# Mutating an antibody Fv against a bacterial translation initiation factor

Target, a bacterial translation initiation factor or one domain of it: MVLQYERSGRGGKEVTILKGQWLESQEMRYREALLKEMKKALGTGGACEERTVVLQGDRRETAKAWLIKQGFTTN

Starting Fv: VH: QVQLVQSGAEVKKPGASVKVSCKASGYTVTGLLINWVRQAPGQGLEWIGWINPKSGVTKYNEKFKGRVTMTRDTSISTAYMELSRLRSDDTAVYYCATGPPKSDQGMAYWGQGTLVTVSS VL: DIQMTQSPSSLSASVGDRVTITCKASQNIINELAWFQQKPGKAPKALIYSTTKLLSGVPSRFSGSGSGTDFTLTISSLQPEDFATYYCQQTVDSPYTFGQGTKLEIK

This is the structural model for those sequences.
Amino acid sequence: MVLQYERSGRGGKEVTILKGQWLESQEMRYREALLKEMKKALGTGGACEERTVVLQGDRRETAKAWLIKQGFTTN
Amino acid sequence: QVQLVQSGAEVKKPGASVKVSCKASGYTVTGLLINWVRQAPGQGLEWIGWINPKSGVTKYNEKFKGRVTMTRDTSISTAYMELSRLRSDDTAVYYCATGPPKSDQGMAYWGQGTLVTVSS
Amino acid sequence: DIQMTQSPSSLSASVGDRVTITCKASQNIINELAWFQQKPGKAPKALIYSTTKLLSGVPSRFSGSGSGTDFTLTISSLQPEDFATYYCQQTVDSPYTFGQGTKLEIK
């Protein structure tokens, strides 16, 4: 799982993008379910965009910790 | 350990197509991502694309879009890469590679390679 | 496309030497860089992913470092089995491009 922080190009809003080959190769329902779980666990908003999951804010550290607990490897 | 076994060497004429197979064996692995990479003689490595055999989802290097098709047969744990309208500069060893699920370590395990020679 | 440039293109070294190979990306790839070793007539072997993470079974004399655009593979004490060609690859954005390779030869 690749976590990328981004601010520019989003009206000044900070986001954390979850992407990578494995996540992008899943069905959309998988990404939607993952987003739902992460919103609940992290107390944040987000959306699915193309083949990625986008979280509101700079969630890199908290998202990495949660993903590792779920058995993912992260950057 | 995942073991990838590829189909044998092929000799093709320009304008033909080739279909290379990559069978996963020794361990049943679902949801693995199969990458395809080629290497022309004396040259470096070039990523062609990937397929997820469970979902059927693909991603191709735009260089090969329109000429490459990746498919699979999950009943025999096999992925395929087909390259059409072959030309002499498609002569290369074609590799499949994979890695563990929930990871972007997607090329941890490699097949032995398949030499495809395109000559007049 | 992200271009990956390795330096040097080739290098001669002796057993026991410390060897450094660099890889430069044309744009920020965060830390999504892998290293591979390839011997003649064989498939590449993965060494490192995510810049610093060794694959299982890779000797600890191999290490990776860097971030953003500048990355390094280091072999702390060269062994006879380390003479090979080394490739870097970015894994952040498709197409997942490789460097041109660095051939490490015995001196």
């Amino acid at each position: 799982m690749v976590l990328q922080y981004e601010r520019s190009g989003r009206g000044g809003k900070e986001v954390t993008i979850l992407k990578g080959q494995w996540l992008e190769s899943q069905e959309m329902r998988y990404r939607e379910a993952l987003l739902k779980e992460m919103k609940k666990a992290l107390g944040t908003g987000g959306a699915c965009e193309e083949r990625t999951v986008v979280l509101q804010g700079d969630r890199r550290e908290t998202a990495k910790a949660w993903l590792i607990k779920q058995g993912f490897t992260t950057n | 350990q995942v073991q990838l076994v590829q189909s044998g060497a092929e000799v093709k004429k320009p304008g033909a197509s080739v279909k290379v197979s990559c069978k996963a064996s020794g361990y049943t692995v679902t949801g693995l991502l199969i990458n395809w990479v080629r290497q022309a003689p004396g040259q470096g490595l070039e990523w062609i694309g990937w397929i997820n055999p469970k979902s059927g989802v693909t991603k191709y290097n735009e260089k090969f879009k329109g000429r490459v098709t990746m498919t699979r047969d999950t009943s025999i744990s096999t992925a395929y890469m087909e390259l059409s309208r072959l030309r002499s500069d498609d002569t290369a060893v074609y590799y499949c590679a994979t890695g563990p699920p929930k990871s972007d370590q997607g090329m941890a395990y490699w097949g032995q390679g398949t030499l495809v020679t395109v000559s007049s | 496309d992200i271009q990956m440039t390795q330096s040097p293109s080739s290098l001669s070294a002796s057993v026991g030497d410390r060897v450094t190979i660099t890889c430069k990306a044309s744009q920020n790839i965060i830390n999504e860089l892998a290293w591979f070793q390839q011997k003649p007539g064989k498939a590449p072997k993965a060494l490192i992913y995510s810049t610093t993470k060794l694959l299982s079974g890779v000797p600890s004399r191999f290490s990776g470092s860097g971030s953003g655009t500048d990355f390094t593979l280091t072999i702390s004490s060269l062994q006879p089995e380390d003479f090979a060609t080394y490739y870097c690859q970015q894994t952040v954005d498709s197409p997942y491009t490789f460097g041109q390779g660095t051939k490490l030869e015995i001196k």

The site centers on the target's helical residues Gln21, Trp22, Glu24 and Ser25. Flanking them are strand residues Val2, Gln4 and Lys19, loop residue Arg51, and the C-terminal stretch from Gln70 to Asn75. Heavy- and light-chain residues carry the prefixes H: and L: and are numbered sequentially along each chain; unprefixed positions are the target's. All structures and outcomes here are computed, and none is measured.

## 1. H:Val57→Lys and H:Asp104→Asn

H:Val57 in CDR-H2 rests against Ser25, while H:Asp104 in CDR-H3 hydrogen-bonds to the backbone of Met1, Val2, Gln21 and Trp22. Predicted affinity increases, and this mutant becomes the running best.

The lysine adds hydrogen bonds to the Glu24 and Gln26 backbone, despite approaching the like-charged Arg31. The asparagine contacts Val2 and keeps only the Gln21 bond. Lysine's reach or the removal of a partly buried charge could explain the gain.

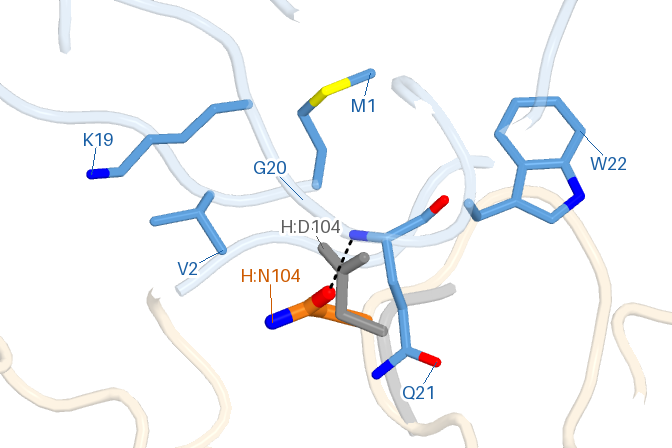
H:Asp104→Asn beside Met1, Val2, Gln21 and Trp22, with the old side chain gray, the new one orange and target residues blue. Throughout, dashed lines are the polar contacts of just the one model drawn; the text counts only contacts that most of the models share.

## 2. H:Gly106→Arg

H:Gly106 in CDR-H3 only grazes Gln21. The mutant ranks worse than the running best.

Arginine packs against Gln21, but H:Ser103 loses its hydrogen bond to Thr73 and H:Asn104 changes partners. A long, charged side chain probably fits poorly here without a counter-charge.

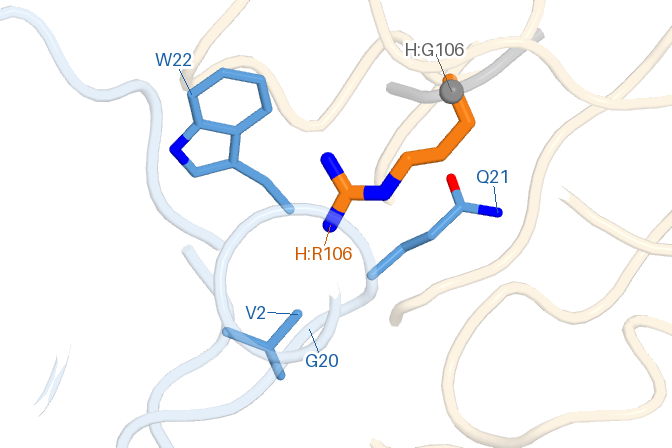
H:Gly106→Arg with Val2, Gly20, Gln21 and Trp22.

## 3. H:Asn35→Lys, H:Asn52→Lys, H:Ser55→Gly and H:Gly106→Arg

H:Asn35 hydrogen-bonds to Gln21, and H:Asn52 to both the side chain and backbone of Ser25. H:Ser55 and H:Gly106 make marginal contact. The predicted loss is large.

No reliable binding arrangement emerges, so new contacts cannot be assigned. Replacing two short hydrogen-bonding residues with lysines, alongside an already unfavorable arginine, plausibly disrupts the fit.

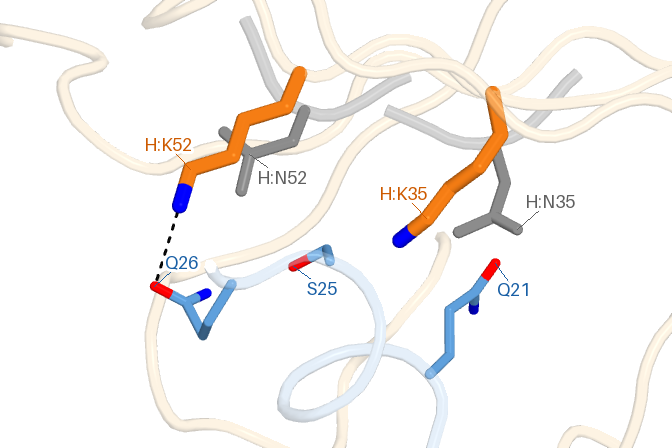
H:Asn52→Lys and H:Asn35→Lys with Gln21, Ser25 and Gln26.

## 4. L:Asp93→Leu and L:Tyr96→Phe

In CDR-L3, L:Asp93 forms a salt bridge with Lys19 and L:Tyr96 lies against Gln21. This pair scores far below the running best.

Phenylalanine retains the Gln21 contact, whereas leucine merely brushes Arg51. Losing an acid near two basic target residues is a likely cost, although the missing tyrosine hydroxyl may also matter.

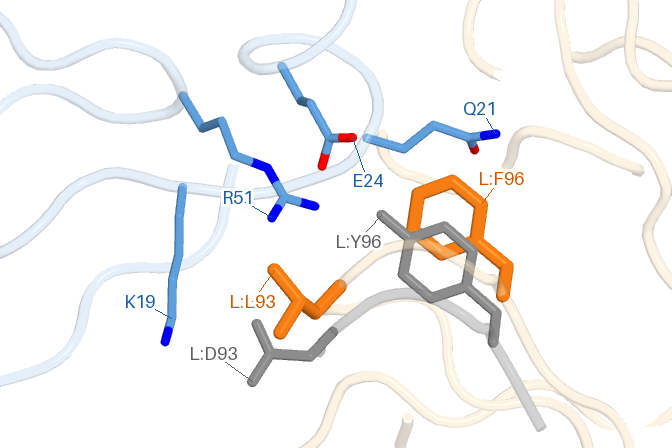
L:Tyr96→Phe and L:Asp93→Leu with Lys19, Gln21, Glu24 and Arg51.

## 5. H:Pro101→Val and L:Tyr96→Glu

H:Pro101 packs against Trp22, and L:Tyr96 against Gln21. Predicted affinity decreases sharply.

Valine touches both target residues and glutamate hydrogen-bonds to Gln21, but H:Asn52 loses its hold on the Ser25 side chain. The new contacts may not repay the loss of proline's rigidity and tyrosine's ring.

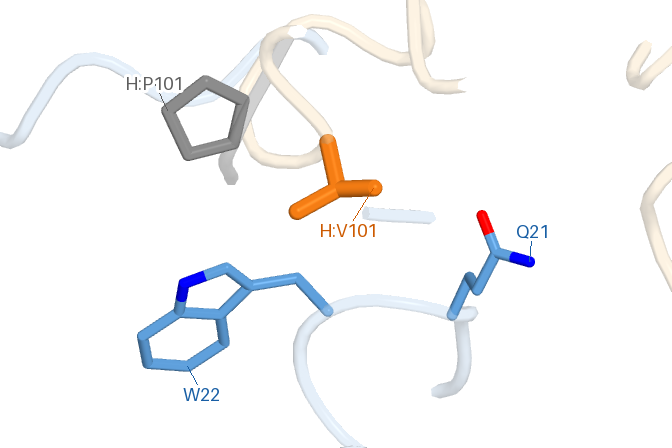
H:Pro101→Val with Gln21 and Trp22.

## 6. H:Leu33→Tyr and L:Glu32→Val

H:Leu33 in CDR-H1 contacts Gln21, and L:Glu32 in CDR-L1 contacts Val2. Together the mutations are predicted to weaken binding.

Tyrosine hydrogen-bonds to Gln21 and extends to Trp22 and Ser25, while valine keeps the Val2 contact. H:Asn104 loses its Gln21 bond, possibly through crowding, but the contacts do not clearly explain the loss.

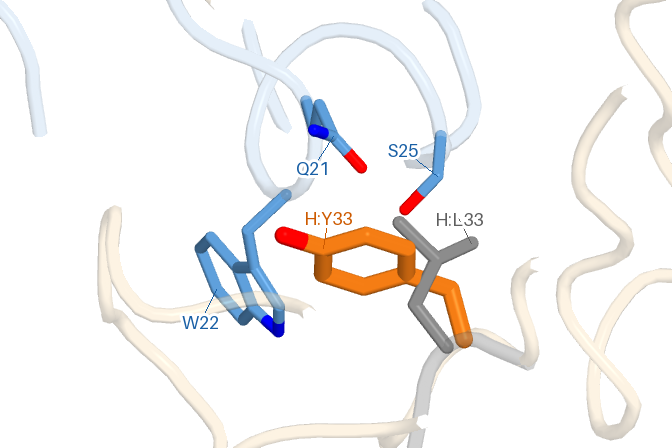
H:Leu33→Tyr with Gln21, Trp22 and Ser25.

## 7. H:Leu33→Val

The leucine against Gln21 gives way to a shorter, branched side chain. The ranking is essentially unchanged, and the mutation is not kept.

Valine contacts both Gln21 and Trp22. H:Trp50 regains contact with Gln21 while H:Lys59 leaves Glu24, changes that may offset each other.

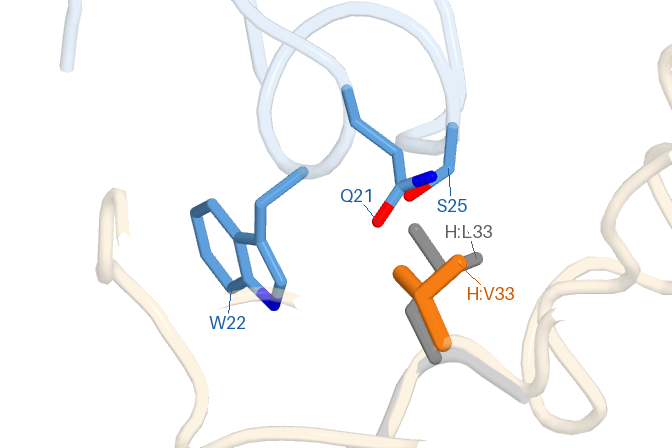
H:Leu33→Val with Gln21, Trp22 and Ser25.

## 8. H:Ser103→Arg and L:Asn31→Asp

H:Ser103 hydrogen-bonds to Thr73, and L:Asn31 to Asn75. A large predicted loss follows.

Both bonds disappear: arginine only skims Phe72, and aspartate simply rests against Asn75. H:Lys102 also loses Trp22 and Gln70, and H:Asn35 its Gln21 bond, suggesting that the bulky arginine displaces CDR-H3.

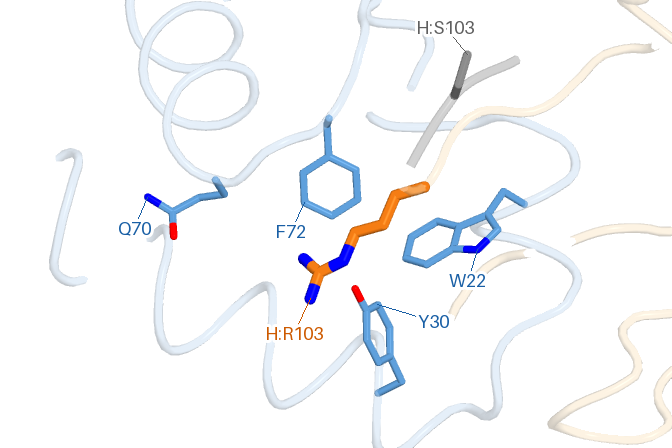
H:Ser103→Arg with Trp22, Tyr30, Gln70 and Phe72, the old binder superimposed on the new pose.

## 9. H:Ser55→Asn, H:Gly106→Ile, L:Asn31→Glu and L:Val92→Tyr

H:Ser55 lies at the fringe of Ser25 and Glu27, H:Gly106 of Gln21, and L:Val92 of Lys19. L:Asn31 hydrogen-bonds to Asn75. The mutant scores above the running best and replaces it.

H:Asn55 bonds to the Ser25 backbone, and H:Ile106 packs on Gln21 without arginine's charge. L:Tyr92 bonds to Gln4 and lies against Lys19, while L:Glu31 gives up the Asn75 bond. Filling out weak contacts probably helps, though no single mutation can be credited.

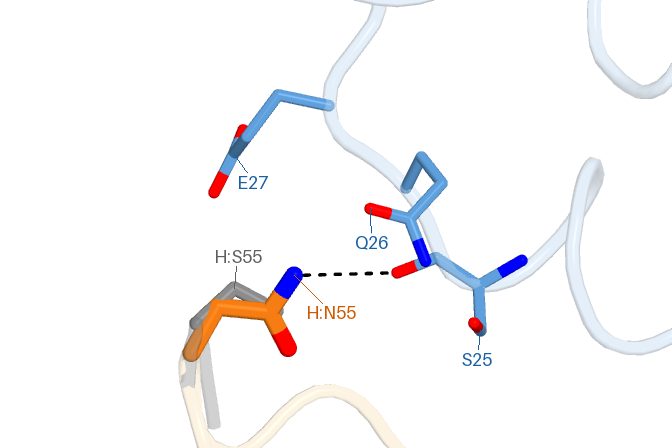
H:Ser55→Asn with Ser25, Gln26 and Glu27.

## 10. H:Asn55→Ser, H:Lys57→Leu, L:Glu32→Asp and L:Tyr92→His

H:Asn55 and H:Lys57 bond to the backbone of Ser25 and Glu24, respectively. L:Glu32 touches Val2, and L:Tyr92 spans Gln4 and Lys19. Predicted affinity decreases.

Serine keeps the Ser25 bond, aspartate adds one to Asn75, and histidine bonds to Gln4 and Lys19. L:Asp93 switches its salt bridge from Arg51 back to Lys19. Leucine cannot make lysine's backbone bond, which is one plausible cause of the loss.

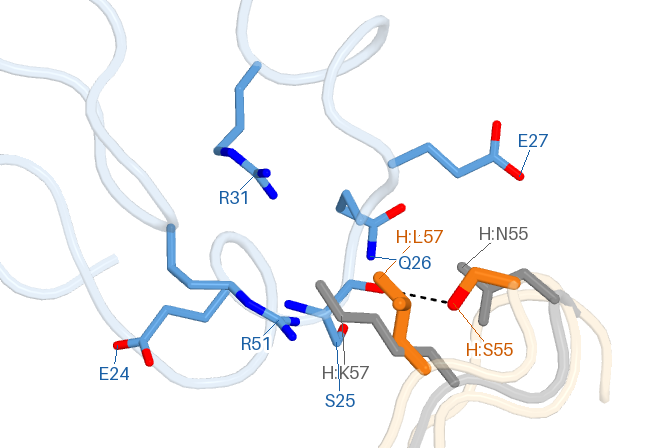
H:Lys57→Leu and H:Asn55→Ser with Glu24, Ser25, Glu27, Arg31 and Arg51.

## 11. L:Tyr92→Val

This reversion removes the tyrosine that bonds to Gln4 and packs on Lys19. The mutant ranks about level with the running best, which stays in place.

Valine scarcely reaches Lys19, though L:Ile30 regains contact with Gln4. The tyrosine appears dispensable, so the gain in mutant 9 probably comes from among the other three mutations.

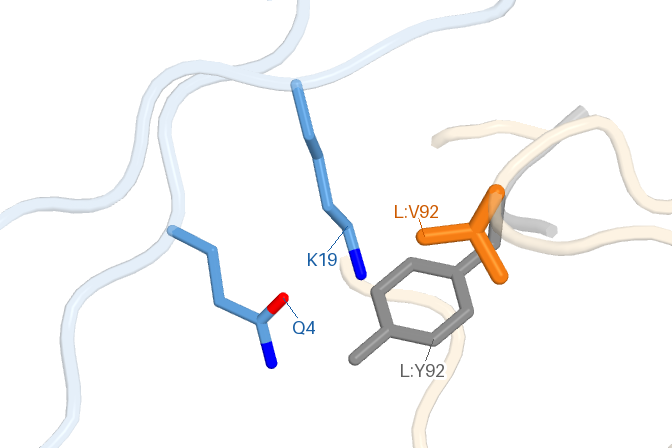
L:Tyr92→Val with Gln4 and Lys19.

## 12. H:Leu33→Val

In the current background, H:Leu33 contacts Gln21 and Ser25. Shortening it yields a predicted gain and a new running best.

Valine packs against Gln21 and Trp22, and H:Asn104 shifts from Thr73 and Thr74 to Val2. The same mutation is neutral in mutant 7, so its benefit seems to depend on changes introduced in mutant 9. The contacts do not reveal which.

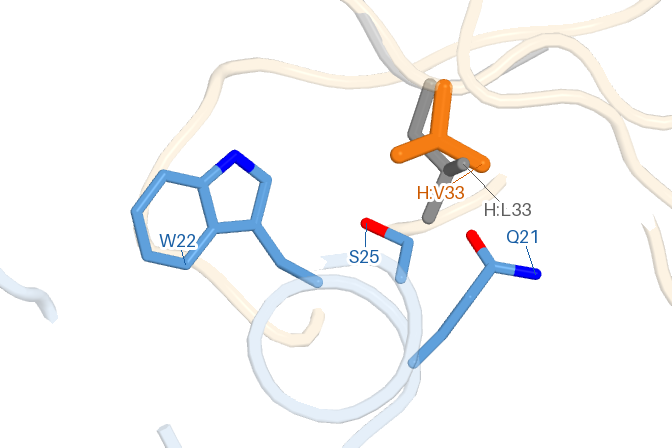
H:Leu33→Val with Gln21, Trp22 and Ser25.

## 13. L:Tyr92→Ile

L:Tyr92 still hydrogen-bonds to Gln4 and contacts Lys19. Predicted affinity holds roughly steady, and the tyrosine stays.

Isoleucine keeps only the Lys19 contact, again suggesting that the Gln4 bond contributes little.

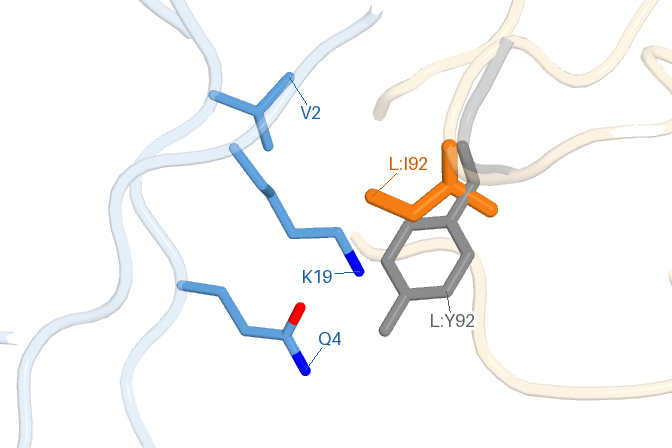
L:Tyr92→Ile with Val2, Gln4 and Lys19.

## 14. H:Trp50→Thr and H:Lys102→Glu

H:Trp50 covers Gln21, Glu24 and Ser25. H:Lys102 packs against Trp22, Gly71 and Phe72 and bonds to the backbone of Gln70 and Thr73. The mutant ranks far worse.

The complex cannot be modelled with confidence. Threonine lacks tryptophan's broad surface, and glutamate cannot donate a side-chain hydrogen bond to a backbone carbonyl; either could be responsible.

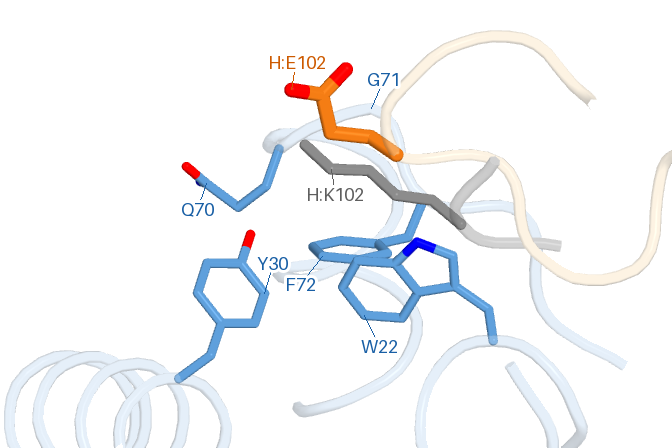
H:Lys102→Glu with Trp22, Tyr30, Gln70, Gly71 and Phe72.

## 15. H:Ser103→Asn, L:Glu32→Asp, L:Tyr92→Gly and L:Tyr96→Trp

H:Ser103 bonds to Thr73, L:Glu32 touches Val2, L:Tyr92 spans Gln4 and Lys19, and L:Tyr96 contacts Gln21. The set is predicted to weaken binding greatly.

Asparagine bonds to the Thr73 backbone, aspartate forms a salt bridge with Lys19, glycine makes almost no contact, and tryptophan stays on Gln21. However, H:Pro101 loses Trp22, and H:Lys102 loses Gly71 and Thr73. The larger residues at H:103 and L:96 may push CDR-H3 out of position.

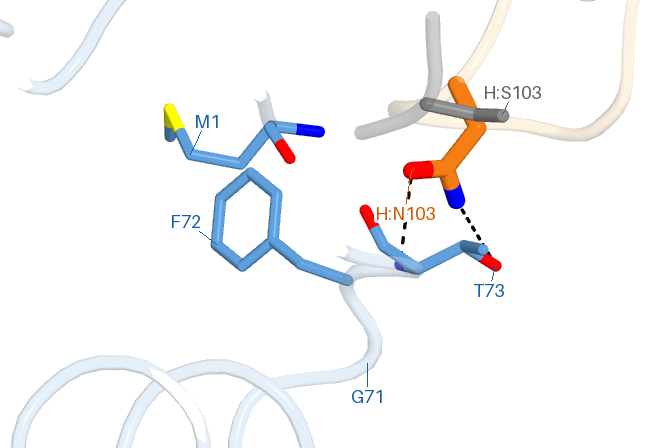
H:Ser103→Asn with Met1, Gly71, Phe72 and Thr73.

## Best design and what the target favors

Mutant 12 is the best overall, ranking far better than the start with a confidently predicted interface. It carries H:Leu33→Val, H:Ser55→Asn, H:Val57→Lys, H:Asp104→Asn, H:Gly106→Ile, L:Asn31→Glu and L:Val92→Tyr.

Final Fv: VH: QVQLVQSGAEVKKPGASVKVSCKASGYTVTGLVINWVRQAPGQGLEWIGWINPKNGKTKYNEKFKGRVTMTRDTSISTAYMELSRLRSDDTAVYYCATGPPKSNQIMAYWGQGTLVTVSS VL: DIQMTQSPSSLSASVGDRVTITCKASQNIIEELAWFQQKPGKAPKALIYSTTKLLSGVPSRFSGSGSGTDFTLTISSLQPEDFATYYCQQTYDSPYTFGQGTKLEIK

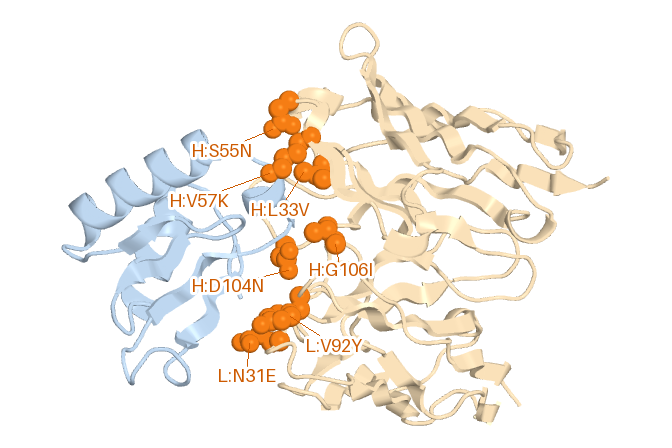
The final complex, with the target pale blue, the binder pale orange and side chains that differ from the start as orange spheres.

The predictions favor close, uncharged contacts around Gln21 and Trp22: compact hydrophobic residues at H:33 and H:106, rings at H:Trp50, H:Pro101 and L:Tyr96, and a hydrogen bond from H:Asn35. The Glu24–Gln26 backbone suits hydrogen-bond donors such as H:Asn52, H:Asn55 and H:Lys57. The C-terminal stretch is held by the long H:Lys102 and small H:Ser103, with a neutral asparagine at H:104 beside Val2. An acid at L:93 complements Lys19 or Arg51, whereas L:92 accepts tyrosine, valine or isoleucine.

The predictions disfavor arginine at H:106. They also argue against lysines at H:35 and H:52, enlarging H:Ser103, and replacing H:Trp50, H:Lys102, L:Glu32, L:Asp93 or L:Tyr96, although this evidence comes only from combined mutations. Extra contacts do not appear to pay when they disturb CDR-H3's hold on Trp22 and Thr73.